# Tuning a minibinder against a Big-1 domain-containing protein

The target is a Big-1 domain-containing protein from Enterobacteriaceae.

Target sequence: MQSIGYTPIQERANVGTQEINCIDFCVKEGDTPVGGLTLSFLCNGHARLSHTTQVTDKQGIARVYLASETKEDVSIKAFYYDRGELNFQYAIVNFI

Starting binder: DEYEREELLAFLEENFDDIVAQLQKKDPEVDDYDAKRALGQGTARYVSDDSVEMTFDLSELSDLSESDREDVASEIEDMVEDYLGVDATVTIKR

This is the structural model for those sequences.
């Protein structure tokens, strides 16, 4: 079974600073990391992503950064399509 | 095809908060962050022109009974059917 997980580095950030949250998204098939996979990213709210796509490394990890000037909860959607099936994972960042 | 892929993402984006709310009805002690994290992983696909299958993986929040998972899945099925106009089968994985 393929899945996308995430490991937030910093889930809360201060609005009005240059502080940037970093999220690692990991893709595995069963227990095996999937390297070289292009993930796509979308976010809501007024946040900006460092990348709209990122390729997983040998450990199956794709890292993306985001910043926002607004106090809000931001959802980041990481996704890819495999044989017509959407695989998705949401990550939530609280900008305070 | 591209249209179907966009529709599935649009459904998830427009209805995610309502899906989270259904989980929280069954487990009121789960806060917004944990609920959104738990429901934010899964798959979705059209199995035919008029039928969608979705899965949500809740293995990190395993307190829900089978009955509660079936109730949440049924509510999500209703949301899919209302939003996309197709039959839906939703599975909440343990």
């Amino acid at each position: 079974m393929q899945s996308i997980g995430y490991t937030p580095i910093q889930e809360r950030a201060n609005v009005g600073t240059q502080e940037i949250n970093c999220i690692d998204f990991c893709v595995k098939e069963g227990d095996t990391p999937v390297g070289g996979l292009t993930l796509s990213f979308l976010c809501n709210g007024h946040a900006r992503l460092s990348h709209t796509t990122q390729v997983t490394d040998k450990q199956g990890i794709a890292r993306v950064y985001l910043a926002s000037e607004t106090k809000e909860d931001v959802s980041i959607k990481a996704f890819y399509y495999d044989r017509g099936e959407l695989n998705f994972q949401y990550a939530i960042v609280n900008f305070i | 095809d591209e249209y179907e892929r966009e529709e599935l993402l649009a459904f998830l984006e427009e209805n995610f908060d309502d899906i989270v709310a259904q989980l929280q009805k069954k487990d009121p002690e789960v806060d917004d962050y944990d609920a959104k994290r738990a429901l934010g992983q899964g798959t979705a696909r059209y199995v035919s022109d008029d039928s969608v299958e979705m899965t949500f993986d809740l293995s990190e929040l395993s307190d829900l009974s089978e009955s509660d998972r079936e109730d949440v899945a049924s509510e999500i099925e209703d949301m899919v059917e209302d939003y996309l106009g197709v039959d839906a089968t939703v599975t909440i994985k343990r």

All structures and binding outcomes here are computed predictions rather than measurements.

## 1. Y33F and G42A

Does the Y33F, G42A variant gain or lose predicted affinity against the starting binder? It loses a great deal, and no reliable complex emerges. In the parent sequence, Y33 on helix 2 hydrogen-bonds to target Y6 and rests on I92, while G42 on strand 1 pairs backbone to backbone with target F88. Phenylalanine lacks the bonding hydroxyl, and alanine may crowd the paired strands.

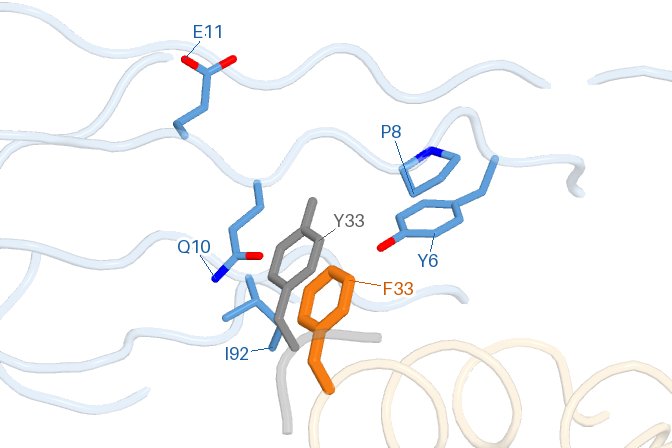
Y33F near target Y6 and I92, with the old side chain gray, the new one orange and target residues blue. Throughout, dashed lines are the polar contacts of just the one model drawn; the discussion ignores those that don't recur across predictions.

## 2. L12F, E13D and G40A

Is predicted binding lower or higher after L12F, E13D and G40A? Much lower, with the binder's placement uncertain. On helix 1, the parent's L12 lies against target F88, and E13 grazes target K77 and Y90. G40, in the loop before strand 1, makes backbone hydrogen bonds with target Y90. Added bulk at 12 or 40 could disturb the fit.

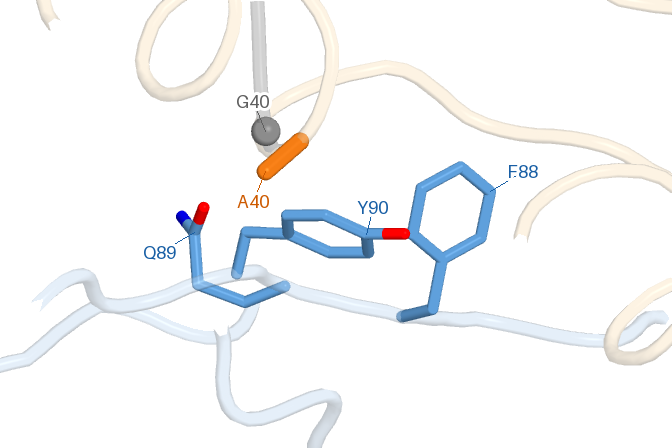
G40A beside target F88, Q89 and Y90.

## 3. Y33L and G40V

Which direction does modelled affinity move with Y33L and G40V? Sharply downward, leaving no dependable pose. Leucine cannot supply Y33's hydrogen bond to target Y6. Valine puts a branched side chain where G40 meets the backbone of target Y90, a spot that may need glycine's small size or flexibility.

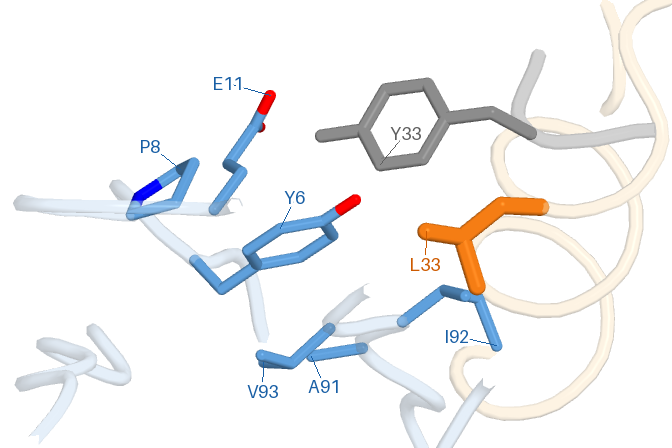
Y33L laid onto the parent's pose, near target Y6 and I92.

## 4. E13K and G40I

Could E13K and G40I give the binder a tighter hold? No, the predicted hold is far looser and the docking unresolved. Lysine brings a positive charge near target K77, and isoleucine adds bulk opposite target Y90. Every variant so far that replaces G40 fares badly, which casts suspicion on that change without isolating it.

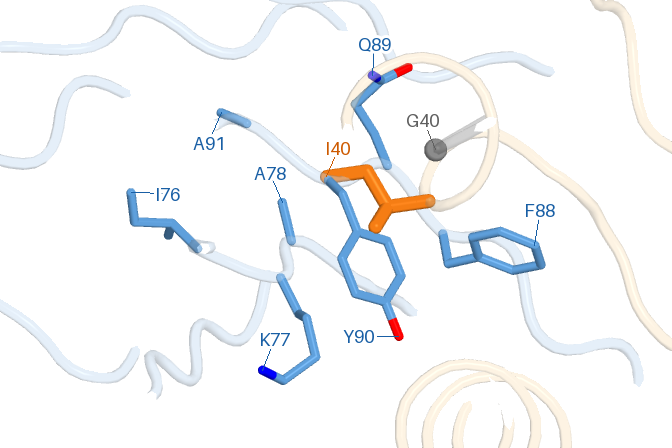
G40I laid onto the parent's pose, near target F88, Q89 and Y90.

## 5. E6N, R37E and F56V

If the binder carried E6N, R37E and F56V, would its binding get stronger? No, it is predicted to weaken, without a trustworthy pose. E6 only brushes target Y81, but R37 on helix 2 lies against target Y6 and hydrogen-bonds to it, and F56 on strand 2 meets target F88. The charge reversal or the loss of aromatic packing seems the likelier cost.

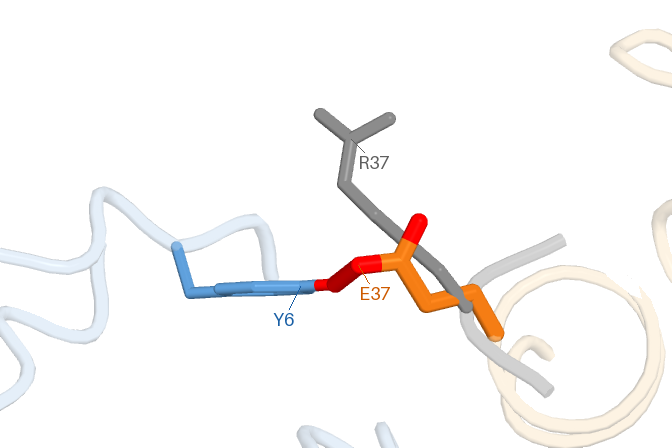
R37E beside target Y6.

## 6. E29D, Y33S and D57Y

Does the E29D, Y33S, D57Y variant gain or lose predicted affinity? It gains substantially and becomes the parent sequence. Loop position 29 stays clear of the target. S33 gives up the hydrogen bond to target Y6 and only skims D73 and I92, while Y57 on strand 2 finds a new contact with target M1.

The binder's R37 shifts its packing from target Y6 to I92 and bonds to the I92 backbone, and the binder's T43 loses a hydrogen bond to target E85. Serine may make room for the arginine, although no replacement can be credited alone. The bond from Y33 is evidently dispensable in this model.

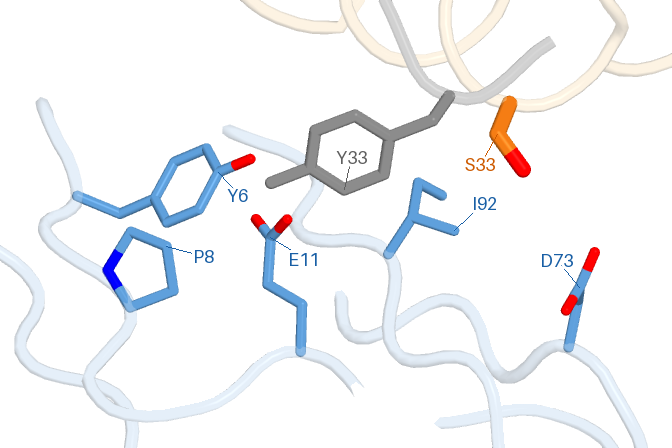
Y33S among target Y6, D73 and I92.

## 7. L12F and A44Y

Is predicted binding lower or higher after L12F and A44Y? Far lower, and the model cannot settle on a complex. L12 sits against target F88, and A44 on strand 1 pairs with the backbone of target L86. Two added rings may overfill the space around these hydrophobic target residues.

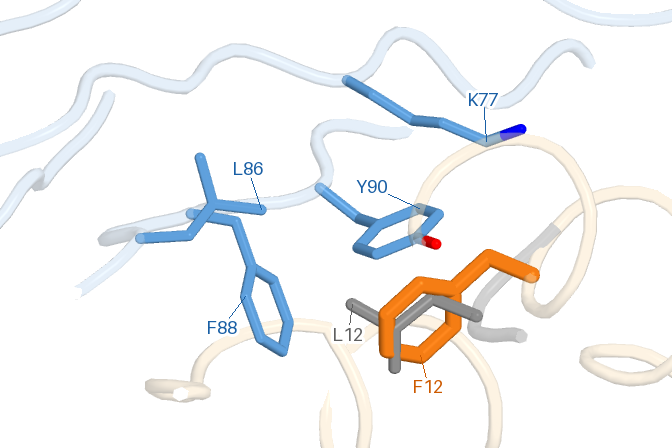
L12F near target L86, F88 and Y90.

## 8. E6I and Q41I

Which direction does modelled affinity move with E6I and Q41I? Steeply downward, with no convincing placement. E6 is marginal to the interface, whereas Q41 on strand 1 lies along target Q89 and hydrogen-bonds to the backbone of target I4. Isoleucine has no polar group to offer, which plausibly contributes.

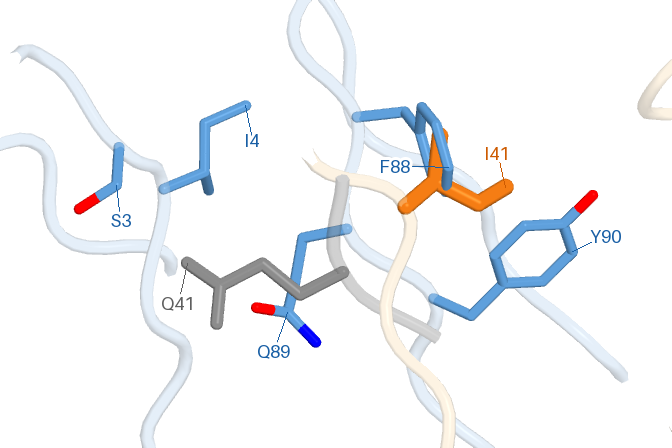
Q41I laid onto the parent's pose, near target I4 and Q89.

## 9. E7M and V30L

Could E7M and V30L give the binder a tighter hold? Yes, the predicted hold is tighter, and both are carried into the parent sequence. Neither position 7 on helix 1 nor loop position 30 steadily touches the target, before or after. The binder's L8 now leans on target L86, while its R5 loses a backbone hydrogen bond to target Y81. Helix 1 may settle differently, but the contacts offer no direct explanation.

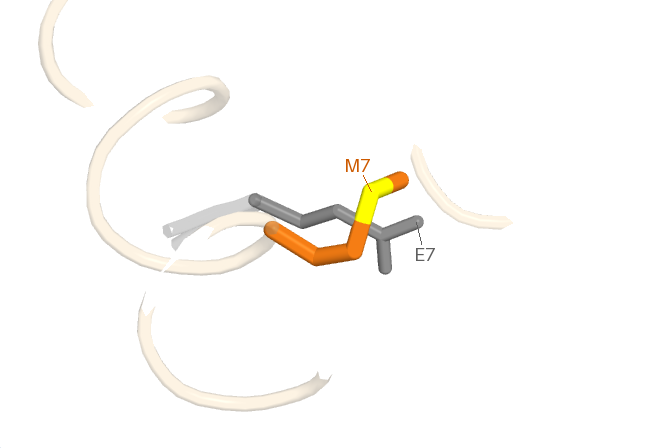
E7M, with no target residue close enough to be drawn.

## 10. E13W and G42A

If the binder carried E13W and G42A, would its binding get stronger? No, it is expected to weaken greatly, and the pose becomes unreliable. In the current parent, E13 forms a salt bridge with target K77, which tryptophan cannot do. Alanine again adds a methyl group where G42 pairs with target F88.

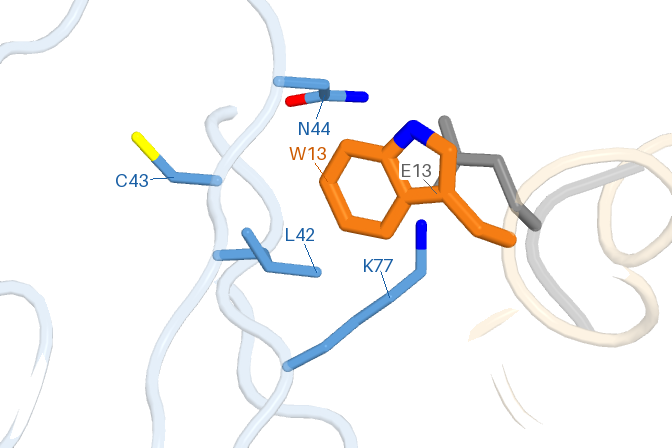
E13W near target L42 and K77.

## 11. E4D, R37D and Q41E

Does the E4D, R37D, Q41E variant gain or lose predicted affinity? It loses heavily. Position 4 on helix 1 drops its faint contact with target Y81. D37 hydrogen-bonds to target Y6 but abandons I92. E41 still bonds to the target's I4 backbone and lies along Q89, yet loses the parent's hydrogen bond to Q89. The binder's L8 also leaves target L86. The bond to Y6 appears poor compensation.

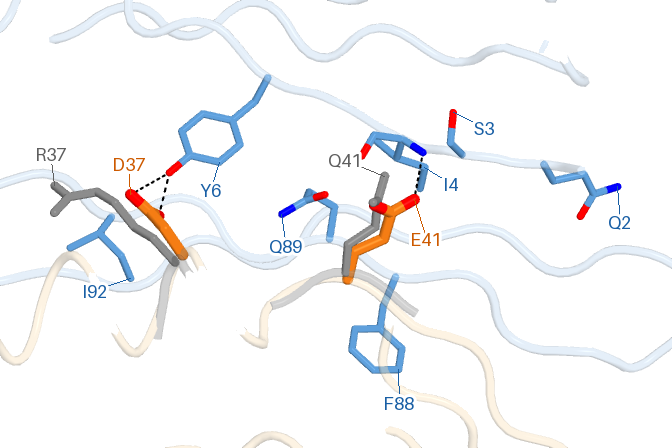
Q41E and R37D near target I4, Y6, Q89 and I92.

## 12. E4R, R37T and R45Y

Is predicted binding lower or higher after E4R, R37T and R45Y? Lower. R4 makes no lasting contact, and the short T37 hardly reaches target I92. On strand 1, Y45 rests against target E85 as arginine does, but without a complementary charge. Lost reach at 37 and lost charge at 45 are both plausible causes.

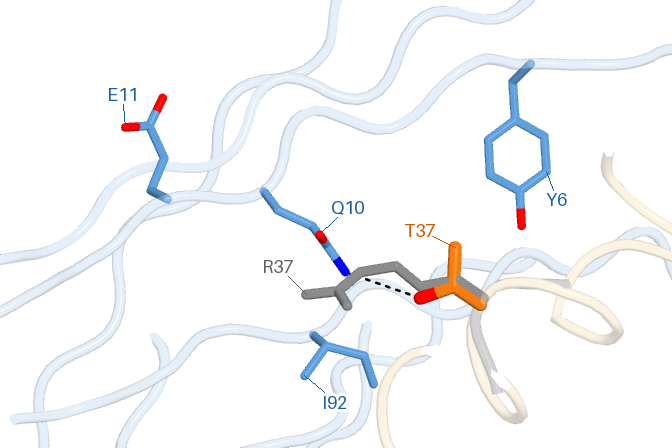
R37T near target Y6 and I92.

## 13. L8I and E13D

Which direction does modelled affinity move with L8I and E13D? It stays about where it is, and the parent sequence is kept. I8 only grazes target Y81 and L86, so leucine's firmer contact with L86 seems expendable. D13 preserves the salt bridge to target K77. This tolerance of aspartate points toward L12F or G40A as the trouble in variant 2, though the parent differs.

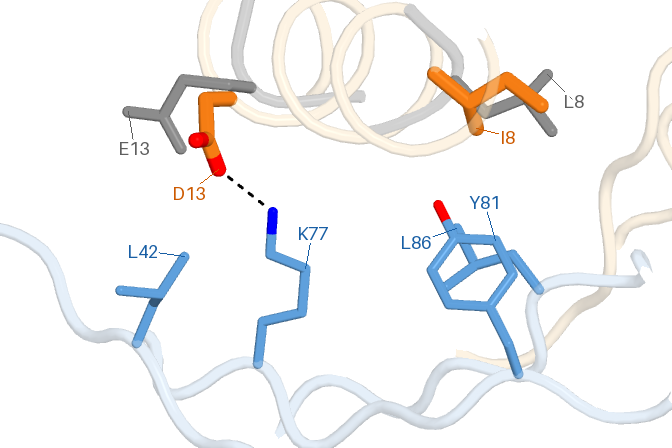
E13D and L8I near target K77, Y81 and L86.

## 14. E4Q and G42N

Could E4Q and G42N give the binder a tighter hold? No, the computed hold is much looser. Q4 is out of steady contact. N42 keeps the backbone pairing with target F88 and presses its side chain against that residue. The binder's L9 also reaches F88, but its F56 loses touch with it. A side chain at 42 seems to intrude on the packing that glycine permits.

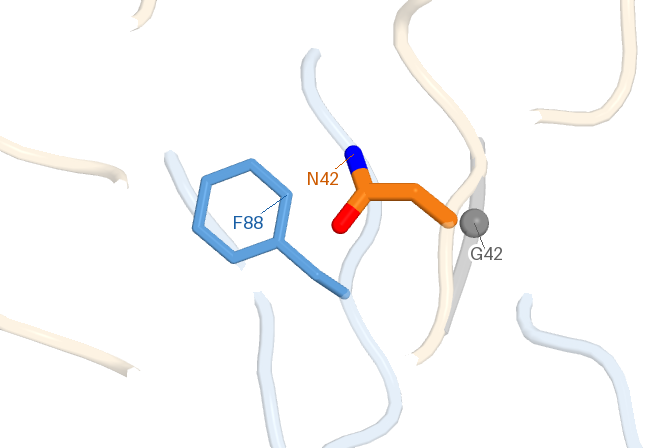
G42N beside target F88.

## 15. E13Y and R37Y

If the binder carried E13Y and R37Y, would its binding get stronger? No, it is predicted to weaken markedly. Y13 trades the salt bridge for glancing contacts with target C43, N44 and K77. Y37 lies against target Y6 instead of I92. These rings appear to suit their sites less well than the flexible, charged side chains they replace.

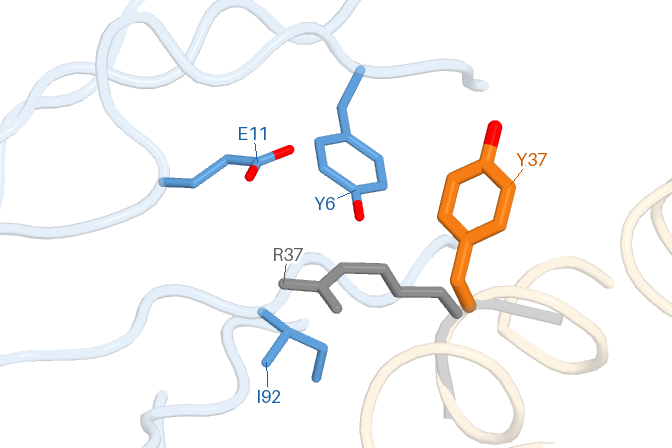
R37Y near target Y6 and I92.

## 16. A44K, Y46F and F56S

Does the A44K, Y46F, F56S variant gain or lose predicted affinity? It loses a large amount, and its position on the target is unclear. The parent's Y46 on strand 1 scarcely meets target G84, so the other replacements look more consequential. Lysine puts a long, charged side chain opposite target L86, and serine removes the ring that meets target F88.

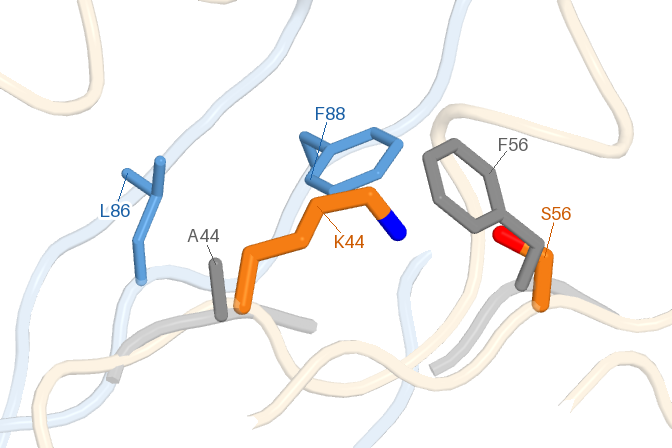
A44K and F56S laid onto the parent's pose, near target L86 and F88.

## 17. R5K, G42W and R45G

Is predicted binding lower or higher after R5K, G42W and R45G? Considerably lower. K5 on helix 1 keeps the contact with target Y81, but G45 gives up target E85. W42 retains its backbone pairing and lies against target L86 and F88. Meanwhile the binder's L12 and F56 both lose F88, and its Q41 exchanges the bond to target I4 for a backbone bond to Q89. Tryptophan probably makes its contacts by displacing better ones.

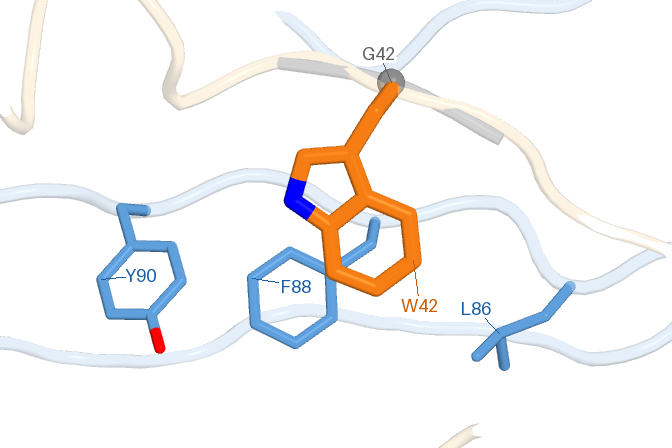
G42W among target L86, F88 and Y90.

## 18. E13F, R45K and Y46K

Which direction does modelled affinity move with E13F, R45K and Y46K? Downward. F13 rests on target L42 and K77 and has a backbone hydrogen bond to K77, but the salt bridge is gone. K45 stays against target E85, while K46 loses the slight touch on target G84. Elsewhere, the binder's L12 gains a backbone bond to target Y90, and A44 rather than L8 contacts target L86. The new contacts may not repay the lost charge pair.

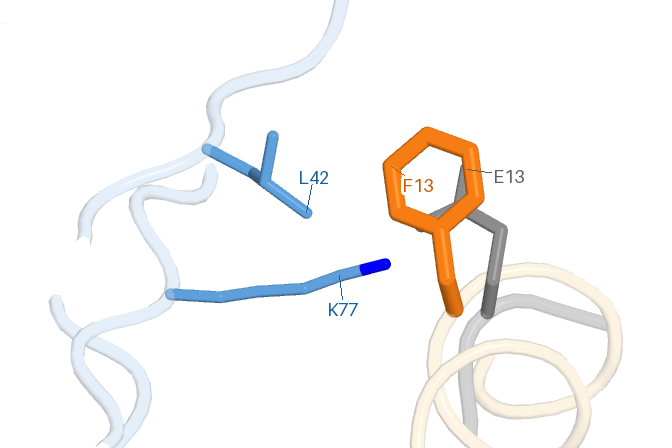
E13F beside target L42 and K77.

## 19. G42L and A44Y

Could G42L and A44Y give the binder a tighter hold? No, the expected hold is far looser, and no credible complex forms. The parent's G42 and A44 pair with the backbones of target F88 and L86. Alternate residues on a strand point the same way, so both large side chains probably crowd the same face.

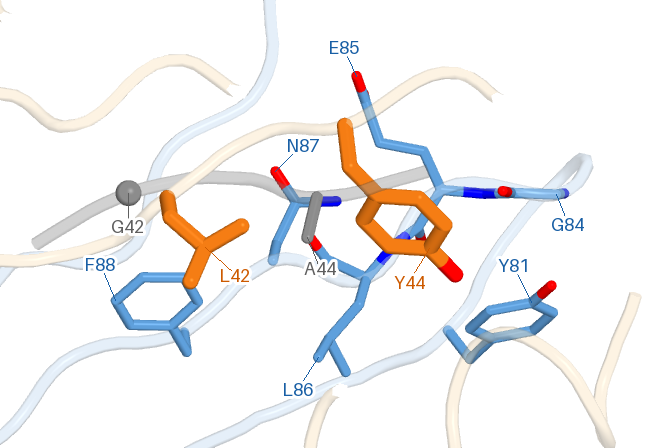
G42L and A44Y laid onto the parent's pose, near target L86 and F88.

## What this target wants

The best design is variant 9, carrying E7M, E29D, V30L, Y33S and D57Y. Its modelled interface is confident, and its predicted binding is far better than that of the starting binder.

Final binder: DEYEREMLLAFLEENFDDIVAQLQKKDPDLDDSDAKRALGQGTARYVSDDSVEMTFYLSELSDLSESDREDVASEIEDMVEDYLGVDATVTIKR

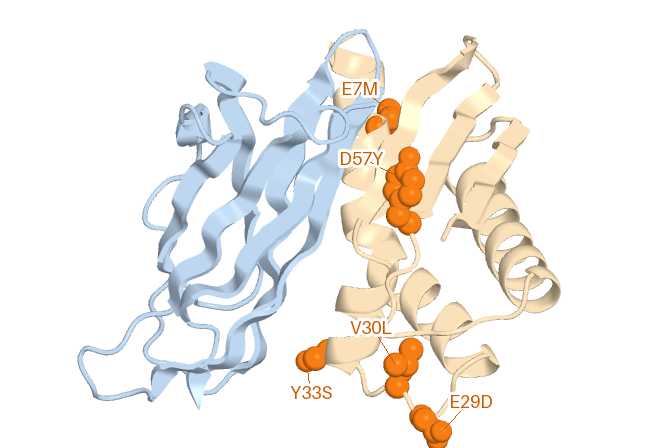
The final complex, with the target pale blue, the binder pale orange and side chains that differ from the start as orange spheres.

The predictions favor backbone pairing of binder G40, G42 and A44 with target Y90, F88 and L86, with glycine at 40 and 42 and a small side chain at 44. Hydrophobic binder residues pack alongside: L8 on target L86, L9 on F79 and L86, L12 and F56 on F88, and F16 on Y90.

Around this core, they favor an acidic residue at binder position 13 for target K77, glutamine at 41 for target I4 and Q89, and a long arginine at 37 that joins K36 against target I92. Serine at 33 may leave it room. The binder's R5 rests on target Y81, and its T43 and R45 on target E85.

Because replacements always come in groups, each preference is an inference. The predictions argue against enlarging binder positions 12, 40, 42 or 44, shrinking F56, removing the negative charge at 13, or replacing R37 or Q41.